The target is subunit IIA of a gammaproteobacterial PTS sugar transporter: MLNDWLNADHIQLCDQVTDWQEAVTLSAQPLLQRGVITADYLTAIFQQHQALGPYYVLAPGIAMPHARPEEGAKALGLSLLKINQGVHFQSEDNDPVFVVVMLSAPDSSSHIDMISQLACSAAGDFA

The starting binder is a nanobody: EVQLVESGGGLVQAGGSLRLSCVASGIDVSRRSLAWYRQPPGNERDWVATIIRTRTFYADSVKGRFTVSRDNAKNTLYLQMNSLEPEDTATYYCWDTRAMIWGQGTLVTVSS

Predicted complex (target, then binder):
């Protein structure tokens, strides 16, 4: 399932980024280029982070930026950005972040399914 | 206070070229992730191009025709638009990702 949503063209490596905004913007680029997300999707993530804090930093070192499907998710997709030096996302418990996985699901059931499978994959990785 | 001021829009024939400018104040464009967006009449705002440090990204519809760049001495972001088509008609905005602000926009009209 996860492999079906993520391919080599959506994986990026870098040594450093300036801030969390640059990390999210960079992770969005493969999805923007392929029409998986719209410009509004990216701005919705920034607006919600500014209003709510880093709601999508759910585990040490990992950020999973996402917005609601109606805010600009056009298709199922993932991108992965690895940041060797890490970057702070203003998370008290989970900073610095080294891996950013941007999520796109075009409807609420696909959205829930994708988050569930990512959570299951993360739990399996600790086995 | 951050301000972004777009200019360089106008009327141009299909196949022509324009260069848009976005002069920034209150930020240092060399340190920002900046983007160009456009809004065709009666349509949603579309992403056009992003510049992050030295990397550039383009929508498939403009690849090979548009080039984003910056002049750090003038604190200015540019969009060079070549081989313009009527479908490129839109109000063009620059966007500073960190401040989440838009410029006022500059209208580009491409006639056939």
């Amino acid at each position: 399932m996860l492999n079906d949503w993520l391919n080599a063209d959506h994986i990026q490596l870098c040594d450093q980024v300036t801030d969390w905004q640059e990390a999210v913007t960079l992770s969005a680029q493969p999805l923007l280029q392929r029409g998986v997300i719209t410009a509004d999707y990216l701005t919705a993530i920034f607006q919600q982070h500014q209003a709510l804090g880093p709601y999508y930093v759910l585990a040490p070192g990992i950020a999973m930026p996402h917005a609601r499907p109606e805010e600009g998710a056009k298709a199922l997709g993932l991108s992965l950005l690895k940041i060797n030096q890490g970057v702070h996302f203003q998370s008290e418990d989970n900073d610095p972040v080294f891996v950013v996985v941007m999520l796109s699901a075009p409807d609420s059931s696909s959205h829930i399914d994708m988050i569930s499978q990512l959570a299951c994959s993360a739990a399996g990785d600790f086995a | 206070e951050v301000q972004l001021v777009e200019s360089g829009g106008g009327l141009v024939q299909a196949g022509g070229s324009l260069r848009l400018s976005c002069v920034a104040s209150g930020i240092d464009v060399s340190r920002r992730s900046l983007a160009w967006y456009r809004q065709p009449p009666g349509n949603e705002r579309d992403w056009v191009a992003t510049i992050i440090r030295t990397r550039t990204f383009y929508a498939d519809s403009v690849k090979g025709r548009f080039t984003v760049s910056r002049d750090n001495a003038k604190n200015t972001l540019y969009l060079q638009m070549n081989s313009l088509e009527p479908e490129d008609t839109a109000t063009y905005y620059c966007w500073d990702t960190r401040a989440m602000i838009w410029g006022q926009g500059t209208l580009v009209t491409v006639s056939s």

The site is largely helical. Target Leu26, Leu32, Ala39, Leu42 and Phe46 offer nonpolar surface, Asp19 and Glu22 form an acidic patch, and a neighboring strand carries Gln12 and Leu13. Numbering runs sequentially along each chain rather than by an antibody scheme. All structures and binding outcomes here are predicted, not measured. Each design mutates the reference, the best binder so far, which is initially the starting sequence.

With glycine in place of Ala99, the predicted interface is about as good as that of the reference. Neither residue at this CDR3 position keeps in touch with the target, so the lost methyl group seems to matter little. Alanine stays.

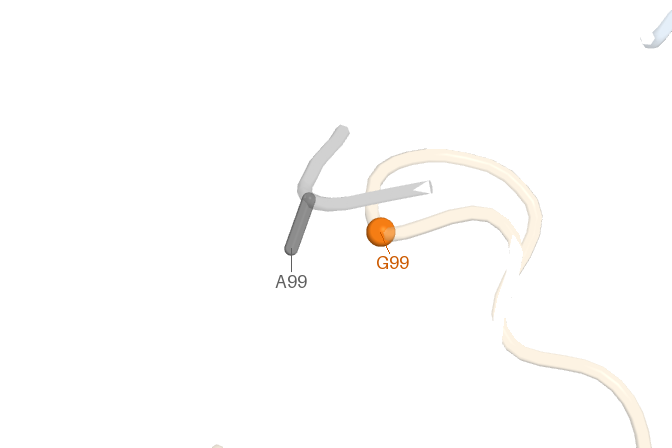
Glycine (orange) in place of Ala99 (gray), with no target residue (otherwise blue) near enough to draw. Throughout, dashed lines are the polar contacts of just the one model drawn; the text counts only contacts that most of the models share.

Serine in place of Ile52 has a strongly unfavorable predicted effect. The isoleucine, in CDR2, rests against target Glu22, Thr25 and Leu26, whereas the mutant cannot be placed reliably on the target. A small polar side chain probably leaves that surface poorly covered.

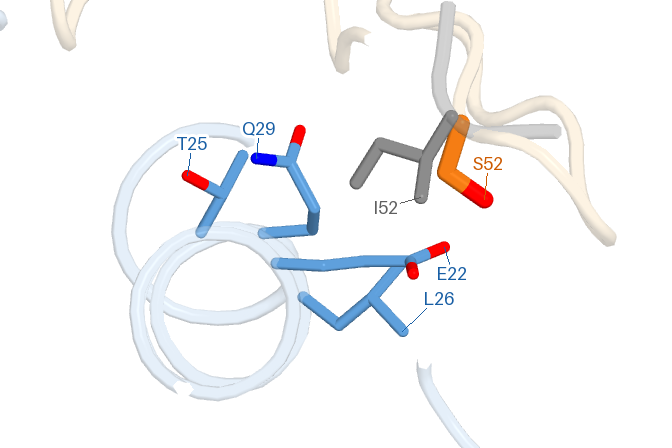
Serine in place of Ile52, beside target Glu22, Thr25 and Leu26.

Computationally, the binder carrying phenylalanine in place of Ile52 binds far less favorably than the reference. It too lacks a well-defined binding position. Hydrophobicity alone appears insufficient, and the rigid ring may be too large for the space against the target helix. Isoleucine is retained.

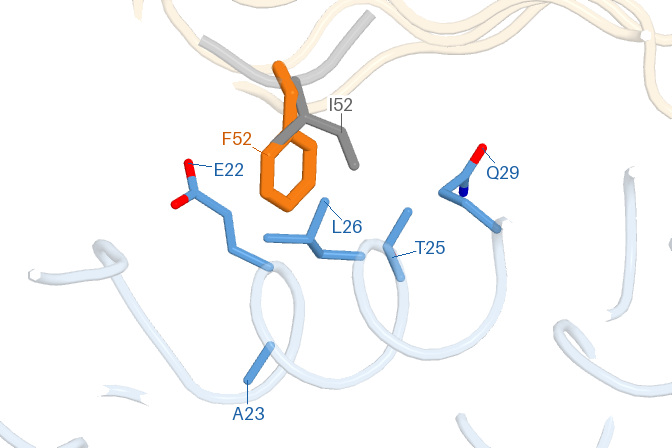
Phenylalanine in place of Ile52, beside target Glu22, Ala23, Thr25 and Leu26.

With glutamate in place of Ser33, histidine in place of Ile52 and phenylalanine in place of Met100, the modelled interface is far worse. In the reference, Ser33 grazes target Glu22, and Met100 lies against target Phe46, Gln47 and Gln50. No dependable complex emerges for the mutant. Charge repulsion at position 33 or disturbed packing at the other two could be responsible, but their effects cannot be separated.

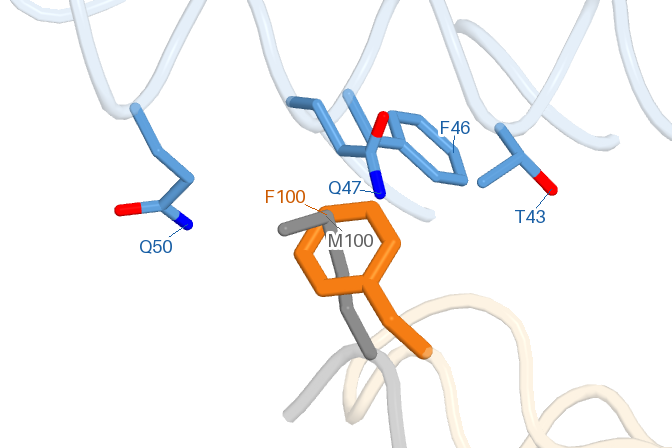
Phenylalanine in place of Met100, near target Thr43, Phe46, Gln47 and Gln50.

Leucine in place of Ile52, histidine in place of Arg53 and alanine in place of Arg98 are together predicted to be very unfavorable. The combination removes the arginines that form salt bridges with target Glu22 and Asp19, respectively, and shifts the side-chain branch at position 52. The binder's placement becomes uncertain, and no single mutation can be blamed.

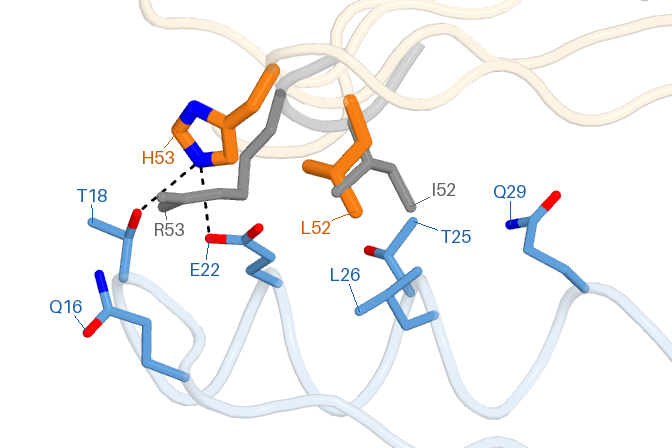
Histidine in place of Arg53 and leucine in place of Ile52, near target Thr18, Glu22 and Leu26.

The binder carrying tyrosine in place of Ser33 is computed to bind much less favorably than the reference. This CDR1 serine only brushes target Glu22, yet with tyrosine no convincing complex forms. There may be little room here for a large ring, and serine stays.

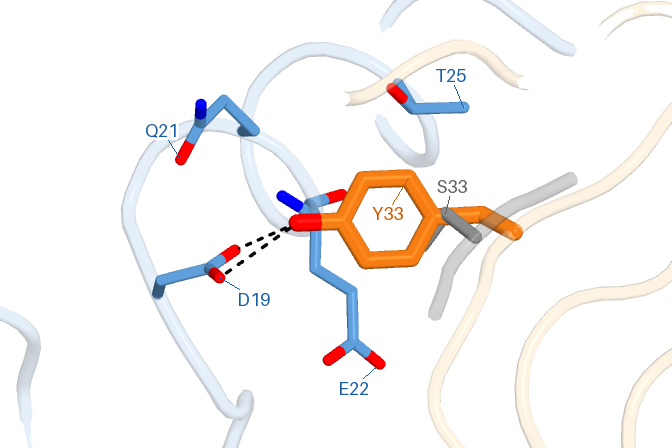
Tyrosine in place of Ser33, near target Asp19, Gln21, Glu22 and Thr25.

With glycine in place of Arg53, the predicted interface roughly equals that of the reference. The arginine hydrogen-bonds to target Thr18 and lies along Glu22, pairing with its charge. Glycine keeps none of this, so the contacts do not explain the tie. The reference is unchanged.

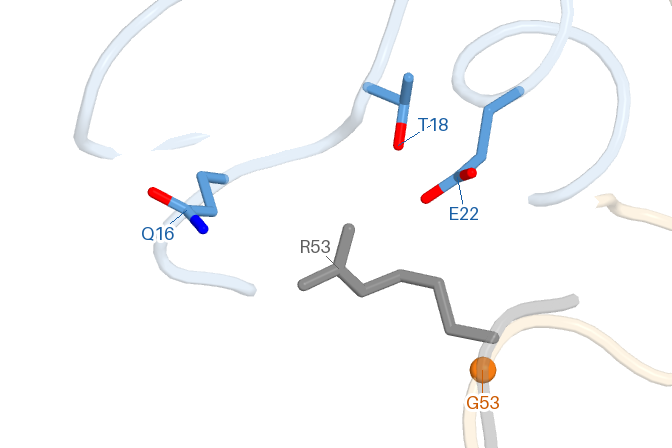
Glycine in place of Arg53, near target Gln16, Thr18 and Glu22.

Leucine in place of Trp95 is predicted to be about neutral. The CDR3 tryptophan's faint contact with target Thr43 disappears, while binder Met100 gains packing against Thr43 and loses it against target Gln47. These small shifts may cancel, and tryptophan is kept.

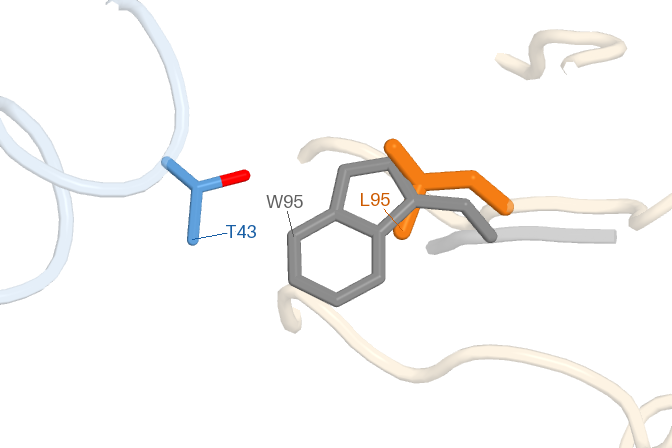
Leucine in place of Trp95, near target Thr43.

Computationally, the binder carrying proline in place of Arg55 binds less favorably than the reference. The CDR2 arginine donates a hydrogen bond to target Gln12. Proline cannot do so and also restricts the backbone, either of which might explain why the mutant finds no clear position.

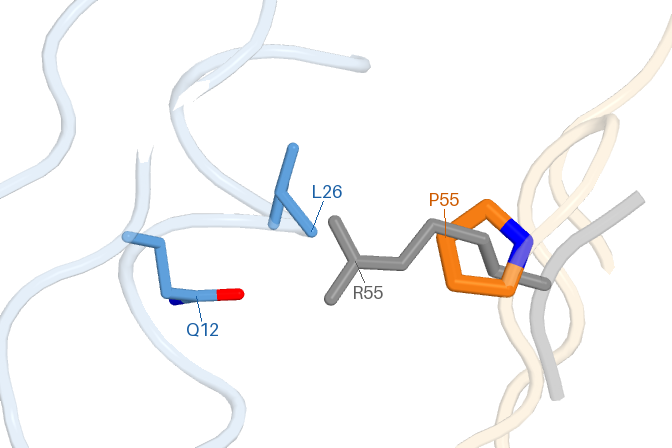
Proline in place of Arg55, near target Gln12 and Leu26.

With valine in place of Ile52, leucine in place of Thr56 and isoleucine in place of Thr97, the predicted interface is better than that of the reference. Valine, β-branched like isoleucine, still meets target Glu22 and Leu26, though no longer Thr25. Position 56 makes no lasting contact before or after. In CDR3, Ile97 keeps threonine's contact with target Phe46 and adds Leu42, a plausible match of nonpolar surfaces. Binder Arg55 also gains a hydrogen bond to the backbone of target Leu13. Credit cannot be divided among the mutations, and all three enter the new reference.

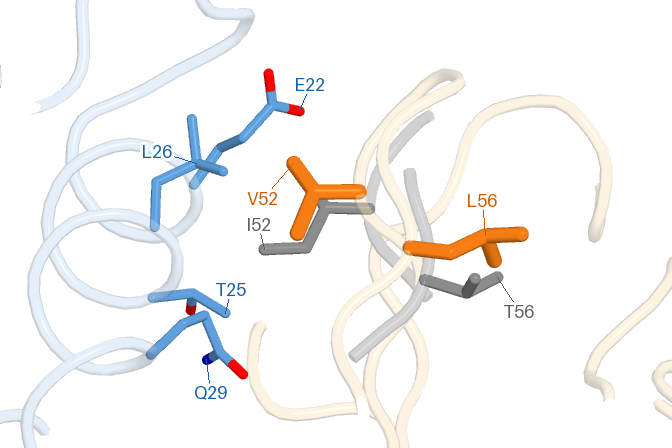
Valine in place of Ile52 and leucine in place of Thr56, with target Glu22, Thr25, Leu26 and Gln29.

Valine in place of Phe57 has a strongly unfavorable expected effect. The CDR2 ring spans target Gln12, Leu26 and Gln29. Valine is probably too short to bridge strand and helix, and the mutant has no reliable placement.

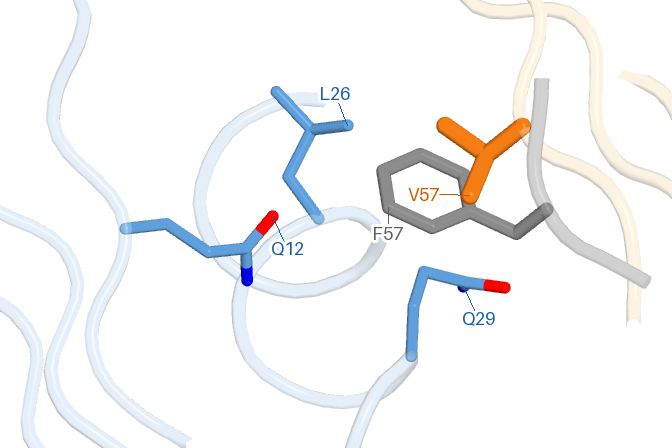
Valine in place of Phe57, near target Gln12, Leu26 and Gln29.

The binder carrying proline in place of Ile97 is computed to bind more favorably than the reference. Isoleucine sits against target Leu42 and Phe46, whereas proline only skims these and Thr25. However, binder Trp95 and Trp102 now settle against target Ala39. Proline may shape the loop so that other residues fit better, and it is carried forward.

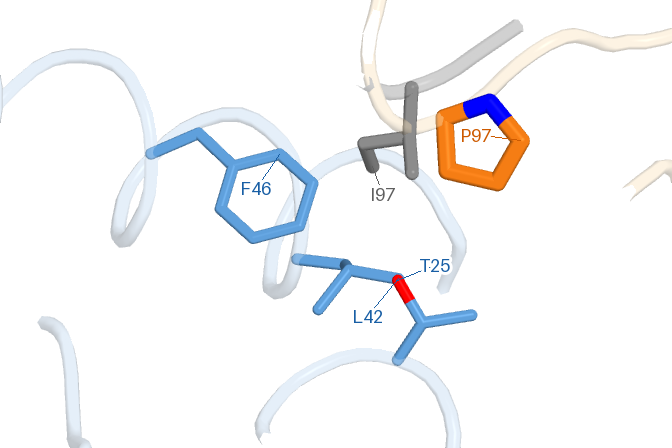
Proline in place of Ile97, near target Thr25, Leu42 and Phe46.

With phenylalanine in place of Arg55, the modelled interface is far worse. The ring reaches target Leu26 but forfeits the hydrogen bonds to Gln12 and the Leu13 backbone. Binder Arg53 meanwhile switches its hydrogen bond from target Thr18 to the Gln16 backbone. The new packing apparently cannot replace polar attachment to the strand, so arginine stays.

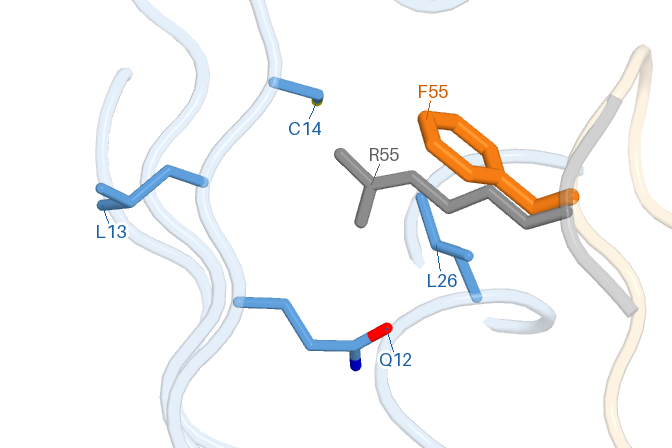
Phenylalanine in place of Arg55, near target Gln12, Leu13, Cys14 and Leu26.

Asparagine in place of Met100 is predicted to favor binding. Methionine lies across target Thr43, Phe46 and Gln47, while the shorter asparagine rests on Thr43 alone and hydrogen-bonds to it. An amide paired with the threonine seems to suit this spot better than broader packing. This design becomes the reference.

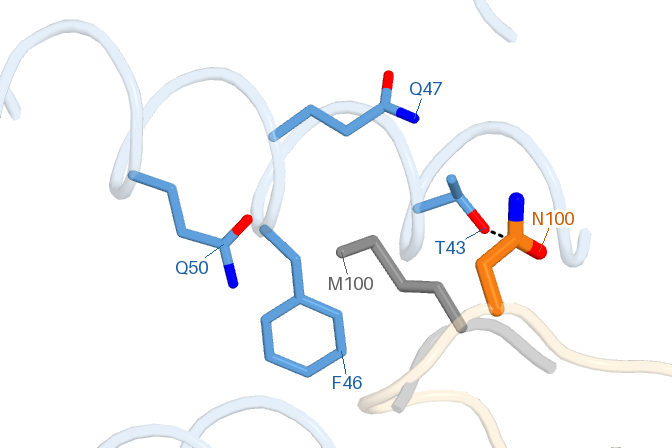
Asparagine in place of Met100, near target Thr43, Phe46, Gln47 and Gln50.

Computationally, the binder carrying asparagine in place of Val52 binds far less favorably than the reference. Contact with target Leu26 survives, but packing against Glu22 is lost. The amide probably sheds water without gaining a hydrogen-bonding partner on the target. Valine remains.

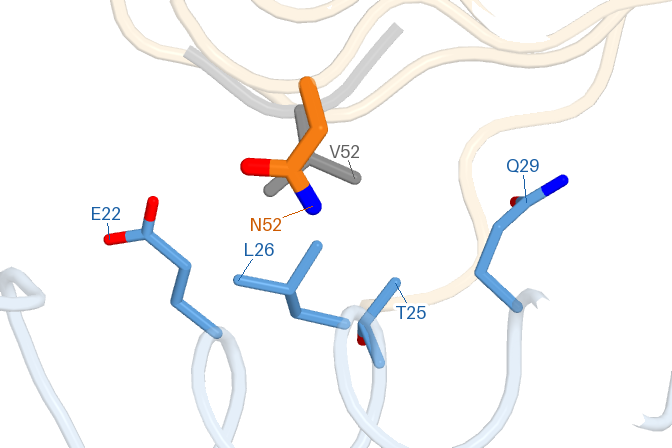
Asparagine in place of Val52, beside target Glu22, Thr25 and Leu26.

With lysine in place of Arg53, methionine in place of Phe57 and aspartate in place of Tyr58, the predicted interface is far worse. In the reference, Arg53 pairs with target Glu22, Phe57 covers target Gln12, Leu26 and Gln29, and Tyr58 just reaches target Gln33. The mutant's position is unresolved. Losing the Phe57 ring is a plausible cause, given the result with valine there, but this design does not isolate it.

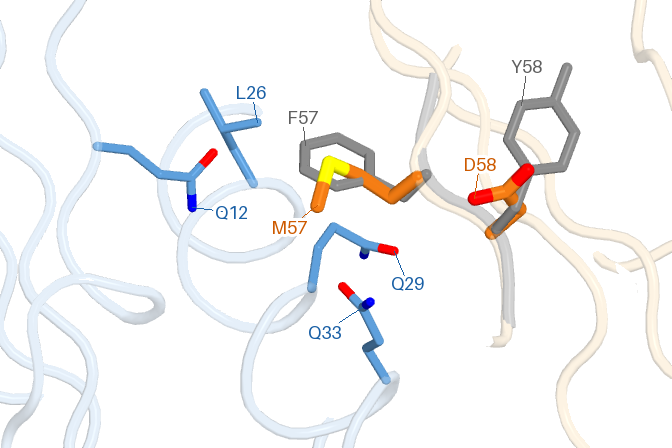
Methionine in place of Phe57 and aspartate in place of Tyr58, overlaid on the reference near target Gln12, Leu26, Gln29 and Gln33.

The best design overall carries Val52, Leu56, Pro97 and Asn100. It is predicted to bind far better than the starting nanobody, although its interface is modelled with only moderate confidence. Its sequence is: EVQLVESGGGLVQAGGSLRLSCVASGIDVSRRSLAWYRQPPGNERDWVATIVRTRLFYADSVKGRFTVSRDNAKNTLYLQMNSLEPEDTATYYCWDPRANIWGQGTLVTVSS

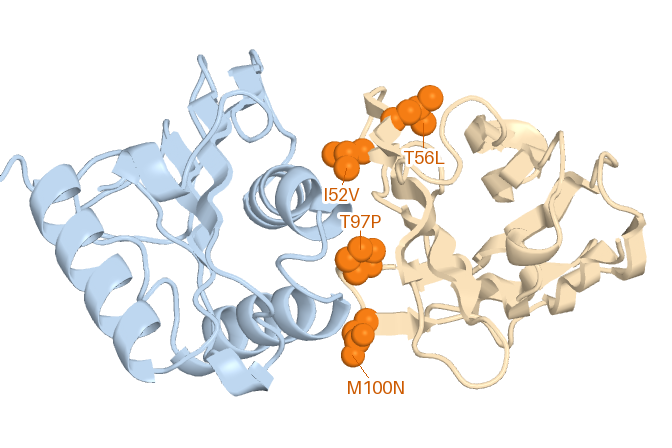
The final complex, with the target pale blue, the binder pale orange and the mutated side chains as orange spheres.

Against this target, the predictions favor a compact, β-branched hydrophobic residue at binder position 52, facing target Glu22 and Leu26. Nearby they favor an aromatic ring at 57 and a long hydrogen-bond donor, arginine, at 55 to reach the target strand. In CDR3 they prefer proline at 97, with binder Trp95 and Trp102 against target Ala39, and a short amide at 100 for target Thr43. Framework Tyr37 and Trp47 add packing but remain untested, and the salt bridge from binder Arg53 appears dispensable, at least in the starting design. The predictions argue against polar or aromatic residues at 52, a bulky ring at 33, proline or phenylalanine at 55, and a small side chain at 57.